# Designing a minibinder against a hemerythrin-like protein

The target was the hemerythrin-like domain-containing protein from Magnetospirillum sp. UT-4.

Target sequence: MSSTMLKRLAFLPSFALGIDDIDSDHRMLIELSNRIADAIDRSDYADCEALFDTFIANCAAHFEREEVHLRASRYPQAELHARQHAELLERARGTRSYCSERLLYDQAGECYGKLIDFLVADILRADVYFKSHIEATGYQKG

Starting binder sequence: GIGDMEAKNEEEAIEAVKEVIEELREKMPDNKKIQELLEDLQKLADNPEKYSLKIILMQIGLVERLAKQGDPEIGKLVKIFYDKFEEFIKKQ

Structure prediction before any mutation:
Amino acid sequence: MSSTMLKRLAFLPSFALGIDDIDSDHRMLIELSNRIADAIDRSDYADCEALFDTFIANCAAHFEREEVHLRASRYPQAELHARQHAELLERARGTRSYCSERLLYDQAGECYGKLIDFLVADILRADVYFKSHIEATGYQKG
Amino acid sequence: GIGDMEAKNEEEAIEAVKEVIEELREKMPDNKKIQELLEDLQKLADNPEKYSLKIILMQIGLVERLAKQGDPEIGKLVKIFYDKFEEFIKKQ
Repeated sequence: MSSTMLKRLAFLPSFALGIDDIDSDHRMLIELSNRIADAIDRSDYADCEALFDTFIANCAAHFEREEVHLRASRYPQAELHARQHAELLERARGTRSYCSERLLYDQAGECYGKLIDFLVADILRADVYFKSHIEATGYQKG
Repeated sequence: GIGDMEAKNEEEAIEAVKEVIEELREKMPDNKKIQELLEDLQKLADNPEKYSLKIILMQIGLVERLAKQGDPEIGKLVKIFYDKFEEFIKKQ
């Protein structure tokens, strides 16, 4: 039966870039997003808030690691990608501020939706072209 | 066809995704990479109560990009479906 419980994400084989630390980052971010949904479903909003902060911090670390790979692989759009990462972090901080009170109440679901949009559209989907570059060049973390 | 999506609710939207999967299996049977993407999309569509429609939308986008490399006309139809599915999500 369809439920009002929050929907989850899965790490699918389609998402793997073949770079171990980046794929591990993506798996961890997906796991964190699902843990946020779990916390909301059980009304543990303090845990939800802490997990959301952890998610944002891990995004920043992930972007730094990814930028090393973008440059090392000579990805043509590496500098554009890095600028997009900086813009994404600014937006994530703004979203965190918007959500500061909402994460403590029954409004946390709205913030989960924004986090899912960010993870899917701005992290996972943004790497589709980088994946194509990796496949074409054979780049791997050495 | 693939570009023909009308859905009033999530159940109908998921059925439309399943129809697109079957049509692409028939239209691109020899493209192993597409079949792998469709297998992943099938897993999502088979668990609609568990997985976000947004991850389904992302997977459709992966299918569209690869499909248009092999057959631009099929790619266009998948793009039309993608846009309609995205509009459905926004109205929810």

All structures here were predicted, and every verdict on binding came from a computed assessment of the interface, not from measurement.

## Helix 3 and the loop leading into it

Trial 1 made the replacements E10Y, Q59M and R65M in the starting binder, the first incumbent, and ranked worse. Y10 gave up a salt bridge to the target's K7, and M59 traded a hydrogen bond to target S14 for packing against F15. M65 reached beyond target V128 to Y129 and S132, while the binder's L62 lost contact with target F15. The added packing probably did not repay the lost polar bonds.

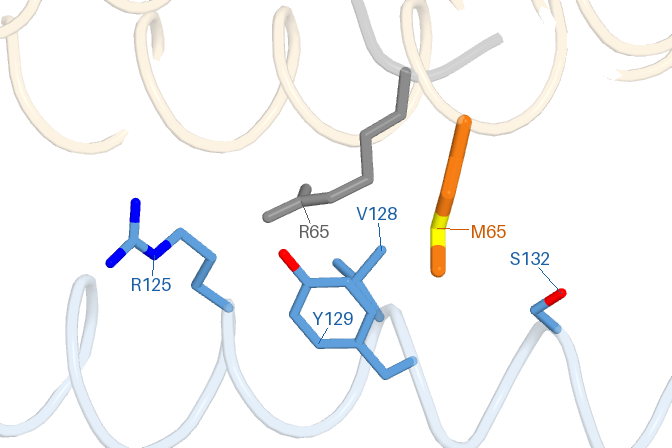
R65M is shown beside target R125, V128, Y129 and S132, with the old side chain in gray, the new one in orange and target residues in blue. The close-ups each come from a single predicted structure, whose polar contacts are dashed; the discussion ignores those that don't recur across predictions.

Trial 2 combined K33R, E49D and Y51R and came out far behind in the prediction. The variant could not be placed reliably on the target. The binder's K33 and E49 had made little or no contact, whereas Y51 had rested against target L9 and A10, so losing that aromatic ring was the likeliest cause.

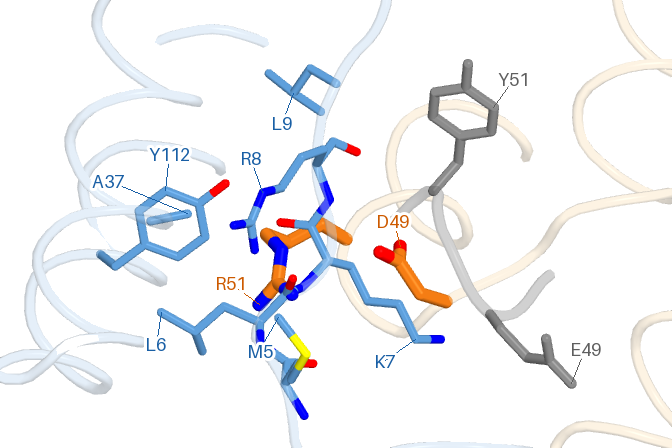
Y51R and E49D are laid onto the incumbent's pose near target K7, R8 and L9.

Trial 3 tested R65K alone and ranked about level with the incumbent, which stayed. Lysine kept the contact with target V128 and added Y129. Either long, positively charged side chain seemed able to lay its hydrocarbon stem on this surface.

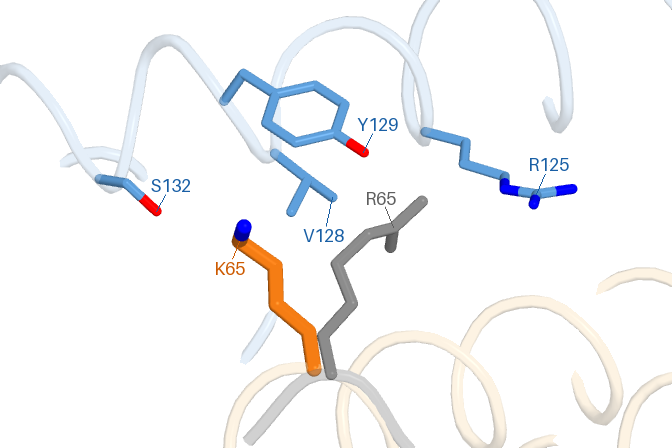
R65K appears with target R125, V128, Y129 and S132.

With S52Q and M58A in trial 4, computed binding went down. Q52 kept the backbone hydrogen bond to target R8, added a bond to the backbone of K7, and touched K7, L9 and I116. A58, however, met only target R125, where methionine had covered F15, V120 and L124. Uncovering that hydrophobic patch plausibly outweighed the new loop contacts.

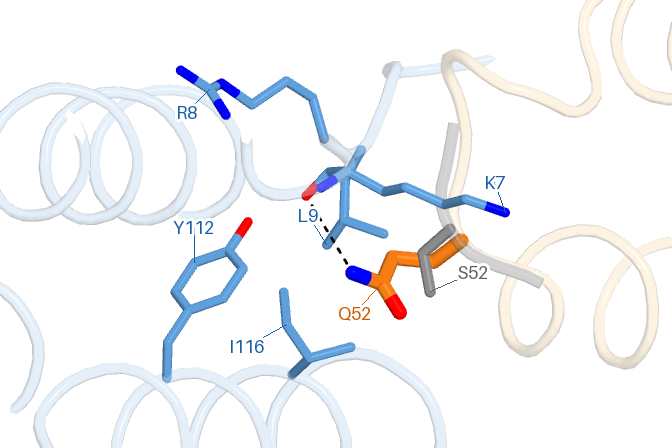
S52Q is drawn among target K7, R8, L9, Y112 and I116.

Trial 5, K43F with M58Y, scored above the starting design and became the incumbent. On helix 2, F43 settled against target L12, where lysine had made no lasting contact. On helix 3, Y58 still covered target F15, V120 and L124 and extended to R125. Both rings may have buried more nonpolar surface, but their contributions could not be separated.

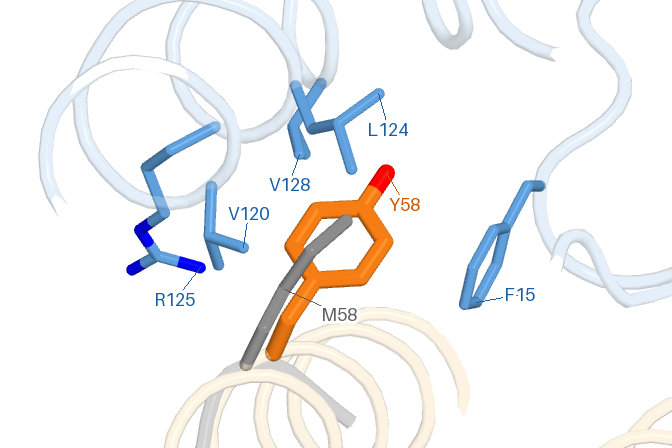
M58Y faces target F15, V120, L124, R125 and V128.

## Helices 2 and 3 around target L12 to F15

Trial 6 introduced L44A, L53P and I55V and ranked far worse. A44 no longer reached target L12, and V55 kept target F15 but exchanged L9 for V120. The binder's K50 and S52 both lost their backbone hydrogen bonds to target R8. Shorter side chains may have loosened the packing, or proline may have distorted the neighbouring loop.

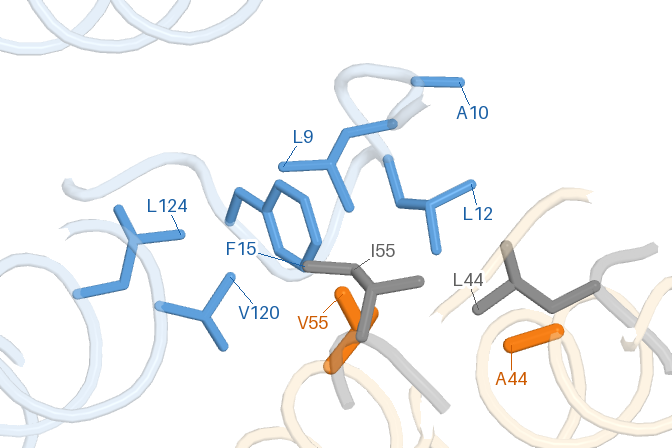
I55V and L44A are shown near target L9, L12, F15 and V120.

E36K, in trial 7, left computed binding essentially unchanged and was not kept. Glutamate and lysine each only grazed target S14, which suggested that charge mattered little at this peripheral position on helix 2.

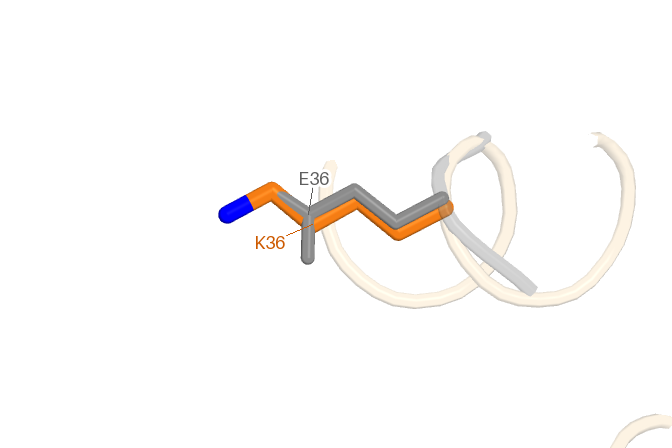
E36K is shown with no target residue close enough to draw.

Trial 8 paired L44V with Q59Y and scored far below the incumbent. V44 nearly lost touch with target L12. Y59 retained a hydrogen bond to target S14 and pressed against L12 and F15, but the binder's D40 and L62 stopped packing against S14. Farther away, binder R65 lost a hydrogen bond to target S132, while binder K33 gained a salt bridge to target E135. The bulky ring may have shifted the helices, compounding the loss of leucine.

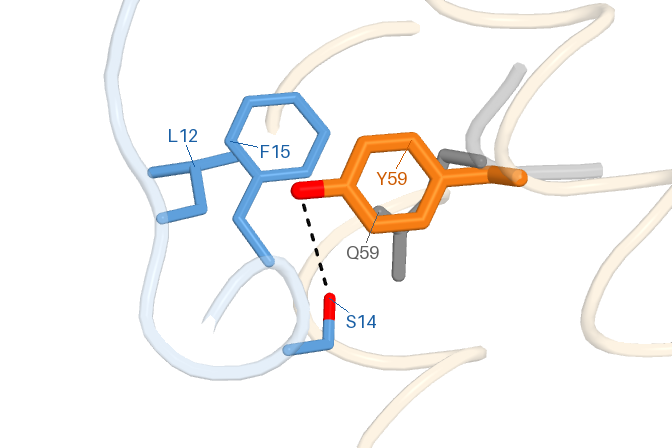
Q59Y sits beside target L12, S14 and F15.

In trial 9, E36L and I55Y sent computed binding sharply down. L36 made no persistent contact. Y55 added target L12, V120 and a hydrogen bond to the backbone of A10 to isoleucine's contacts with L9 and F15. Yet the binder's S52 lost its backbone bond to target R8, and its L37 and K54 stopped packing against target S14 and I116, respectively. Tyrosine probably acted as a wedge, gaining contacts at its neighbours' expense.

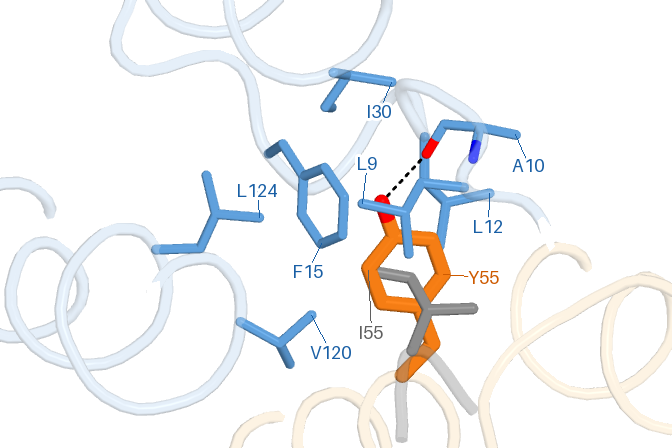
I55Y is drawn among target L9, A10, L12, F15 and V120.

## The loop along target K7 to A10

Trial 10 made K50E, Y51E and Q59T and ranked far worse. No dependable binding arrangement emerged. In the incumbent, Y51 had lain along target R8, L9 and A10, K50 had bonded to target R8 through its backbone, and Q59 had hydrogen-bonded to target S14. As in trial 2, a charged residue replacing Y51 was a likely cause, though not an isolated one.

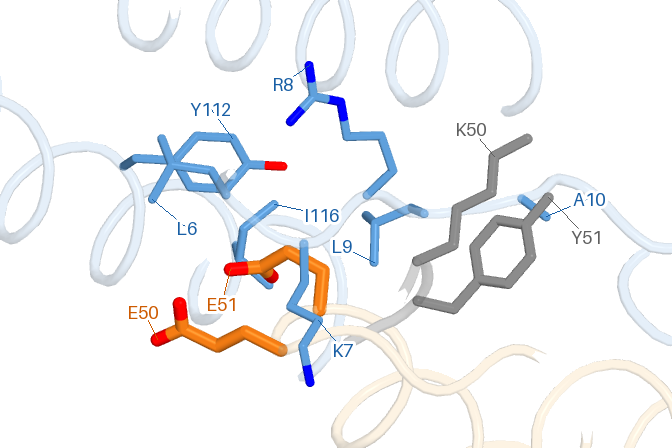
Y51E and K50E are laid onto the incumbent's pose beside target K7, R8, L9 and A10.

Trial 11 combined K50E with Y58F and came out about even, so the incumbent stayed. E50 preserved the bond to target R8, as a backbone interaction can despite a reversed side-chain charge. F58 kept all of tyrosine's packing partners and added target V128. The hydroxyl at position 58 thus looked dispensable, and K50E looked an unlikely explanation for trial 10.

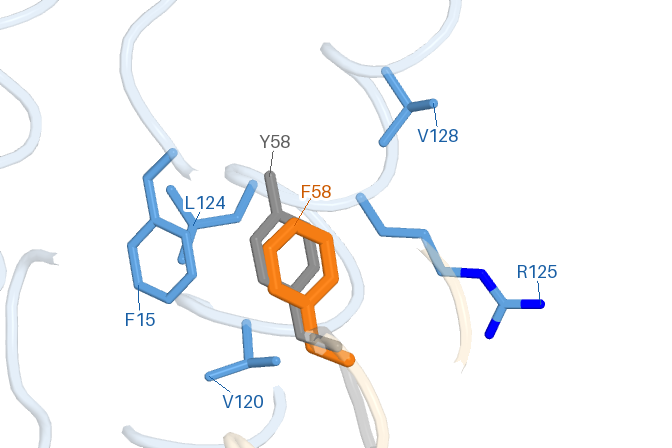
Y58F appears against target F15, V120, L124, R125 and V128.

The replacements E49A, S52A and Q59R put trial 12 far behind in the prediction. Its position on the target was too uncertain for new contacts to be read. Previously, E49 had only brushed target K7, S52 had bonded to target R8 through its backbone, and Q59 had hydrogen-bonded to target S14. A long, charged arginine may have fitted poorly there, although Q59 was never changed alone.

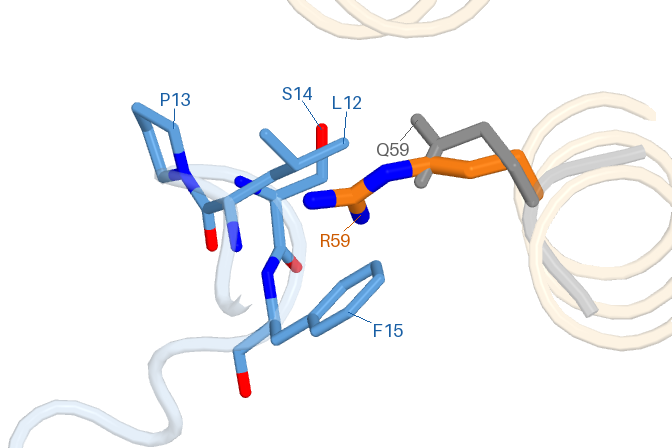
Q59R is laid onto the incumbent's pose near target L12, P13, S14 and F15.

Trial 13, P48N, scored about the same as the incumbent and was set aside. Both residues hydrogen-bonded to target K7 through their backbone, so the proline ring was apparently not required.

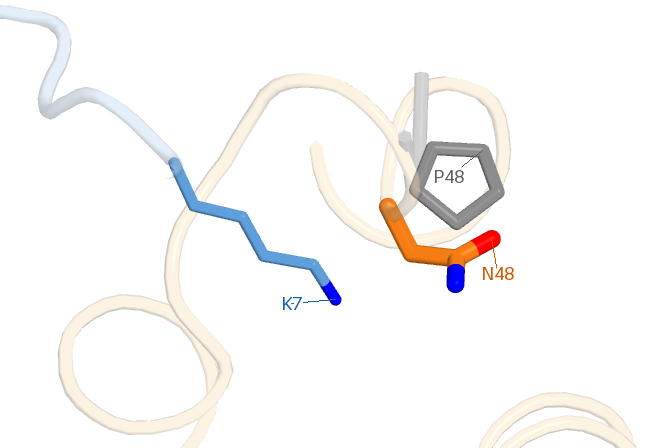
P48N is shown next to target K7.

## The two ends of helix 3 and nearby positions

Computed binding went up in trial 14 with K54I, which was carried forward. Lysine had touched target I116 and D117 and formed a salt bridge with D117. Isoleucine gave up that bridge and nestled against I116 and V120, while the binder's R65 picked up target Y129. Exposed salt bridges compete with water, and burying a branched hydrophobic side chain was probably worth more here.

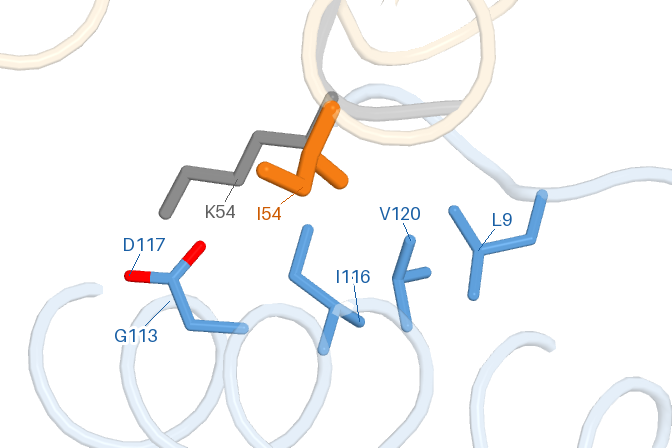
K54I is drawn near target I116, D117 and V120.

Trial 15 joined S52Y with R65K and scored far below the new incumbent. Y52 touched target K7, Y112 and I116 but lost the backbone bond to R8. K65 only skimmed target V128 and Y129 and lacked arginine's hydrogen bond to S132. Packing also disappeared between binder I54 and target I116, and between binder L37 and D40 and target S14. Because R65K had been neutral in the starting design, crowding by Y52 was the stronger suspect.

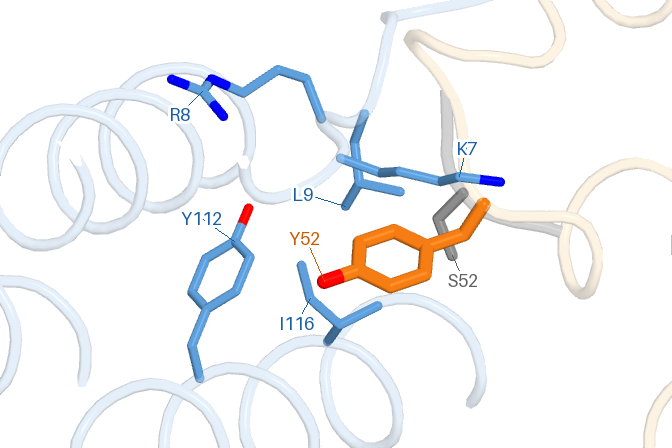
S52Y appears among target K7, R8, L9, Y112 and I116.

Trial 16 brought together L37Q, S52A and E86K and came out ahead in the prediction, so all three were kept. A52 preserved the backbone bond to target R8, Q37 largely withdrew from target S14, and K86 lost a marginal contact with target R125. The binder's R65 left target Y129, formed a salt bridge with target E135 and lay against target K131 despite their like charges. Binder Y82 lost its hydrogen bond to target R125. The new bridge may have helped, but the contacts did not clearly explain the gain or single out one replacement.

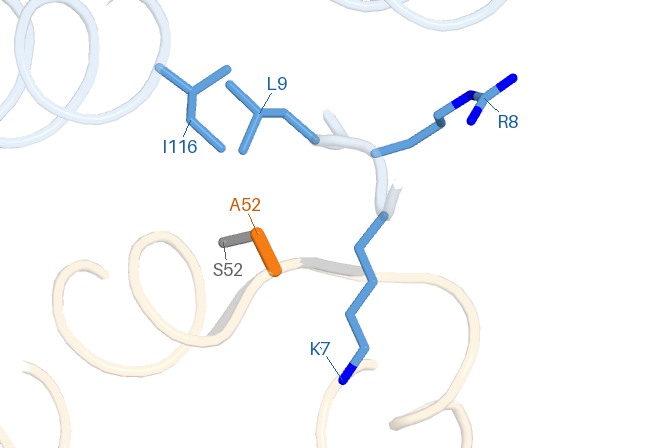
S52A is shown with target K7, R8, L9 and I116.

## The whole interface

The design from trial 16 was the best overall. It carried L37Q, K43F, S52A, K54I, M58Y and E86K, ranked far better than the start, and had a confidently predicted interface.

Final binder sequence: GIGDMEAKNEEEAIEAVKEVIEELREKMPDNKKIQEQLEDLQFLADNPEKYALIIILYQIGLVERLAKQGDPEIGKLVKIFYDKFKEFIKKQ

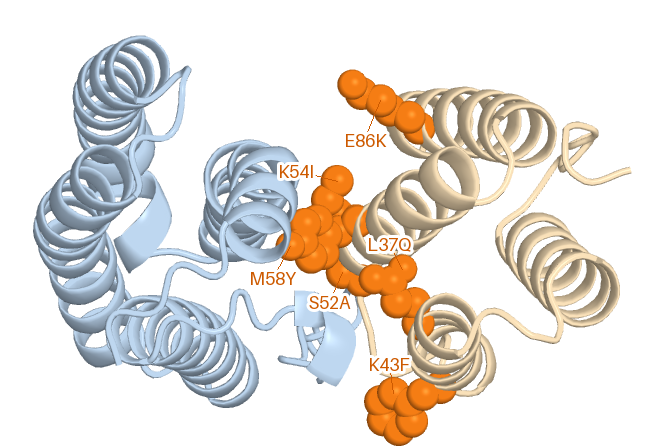
The final complex is shown with the target in pale blue, the binder in pale orange and the side chains that differ from the start as orange spheres.

The predictions favored hydrophobic cover on the target's L9, F15, I116, V120 and L124, supplied by isoleucines at binder positions 54 and 55, an aromatic ring at 58 and leucine at 62. The binder's F43 and L44 covered target L12. Polar contacts accompanied this packing: binder D40 and Q59 with target S14, binder E10 with target K7, and binder R65 with target S132 and E135.

They also favored a binder loop that paired with the backbone of target R8 through positions 50 and 52, with tyrosine at 51 and a small residue, serine or alanine, at 52. Binder positions 36, 48 and 50 showed room for variation.

The changes to avoid, all inferred from trials with several replacements, were a charge at binder position 51, bulk at 52, shorter side chains at 44 or 58, proline at 53, and departures from I55 or Q59. Extra contacts did not raise predicted binding when the loop's backbone pairing was lost along with them.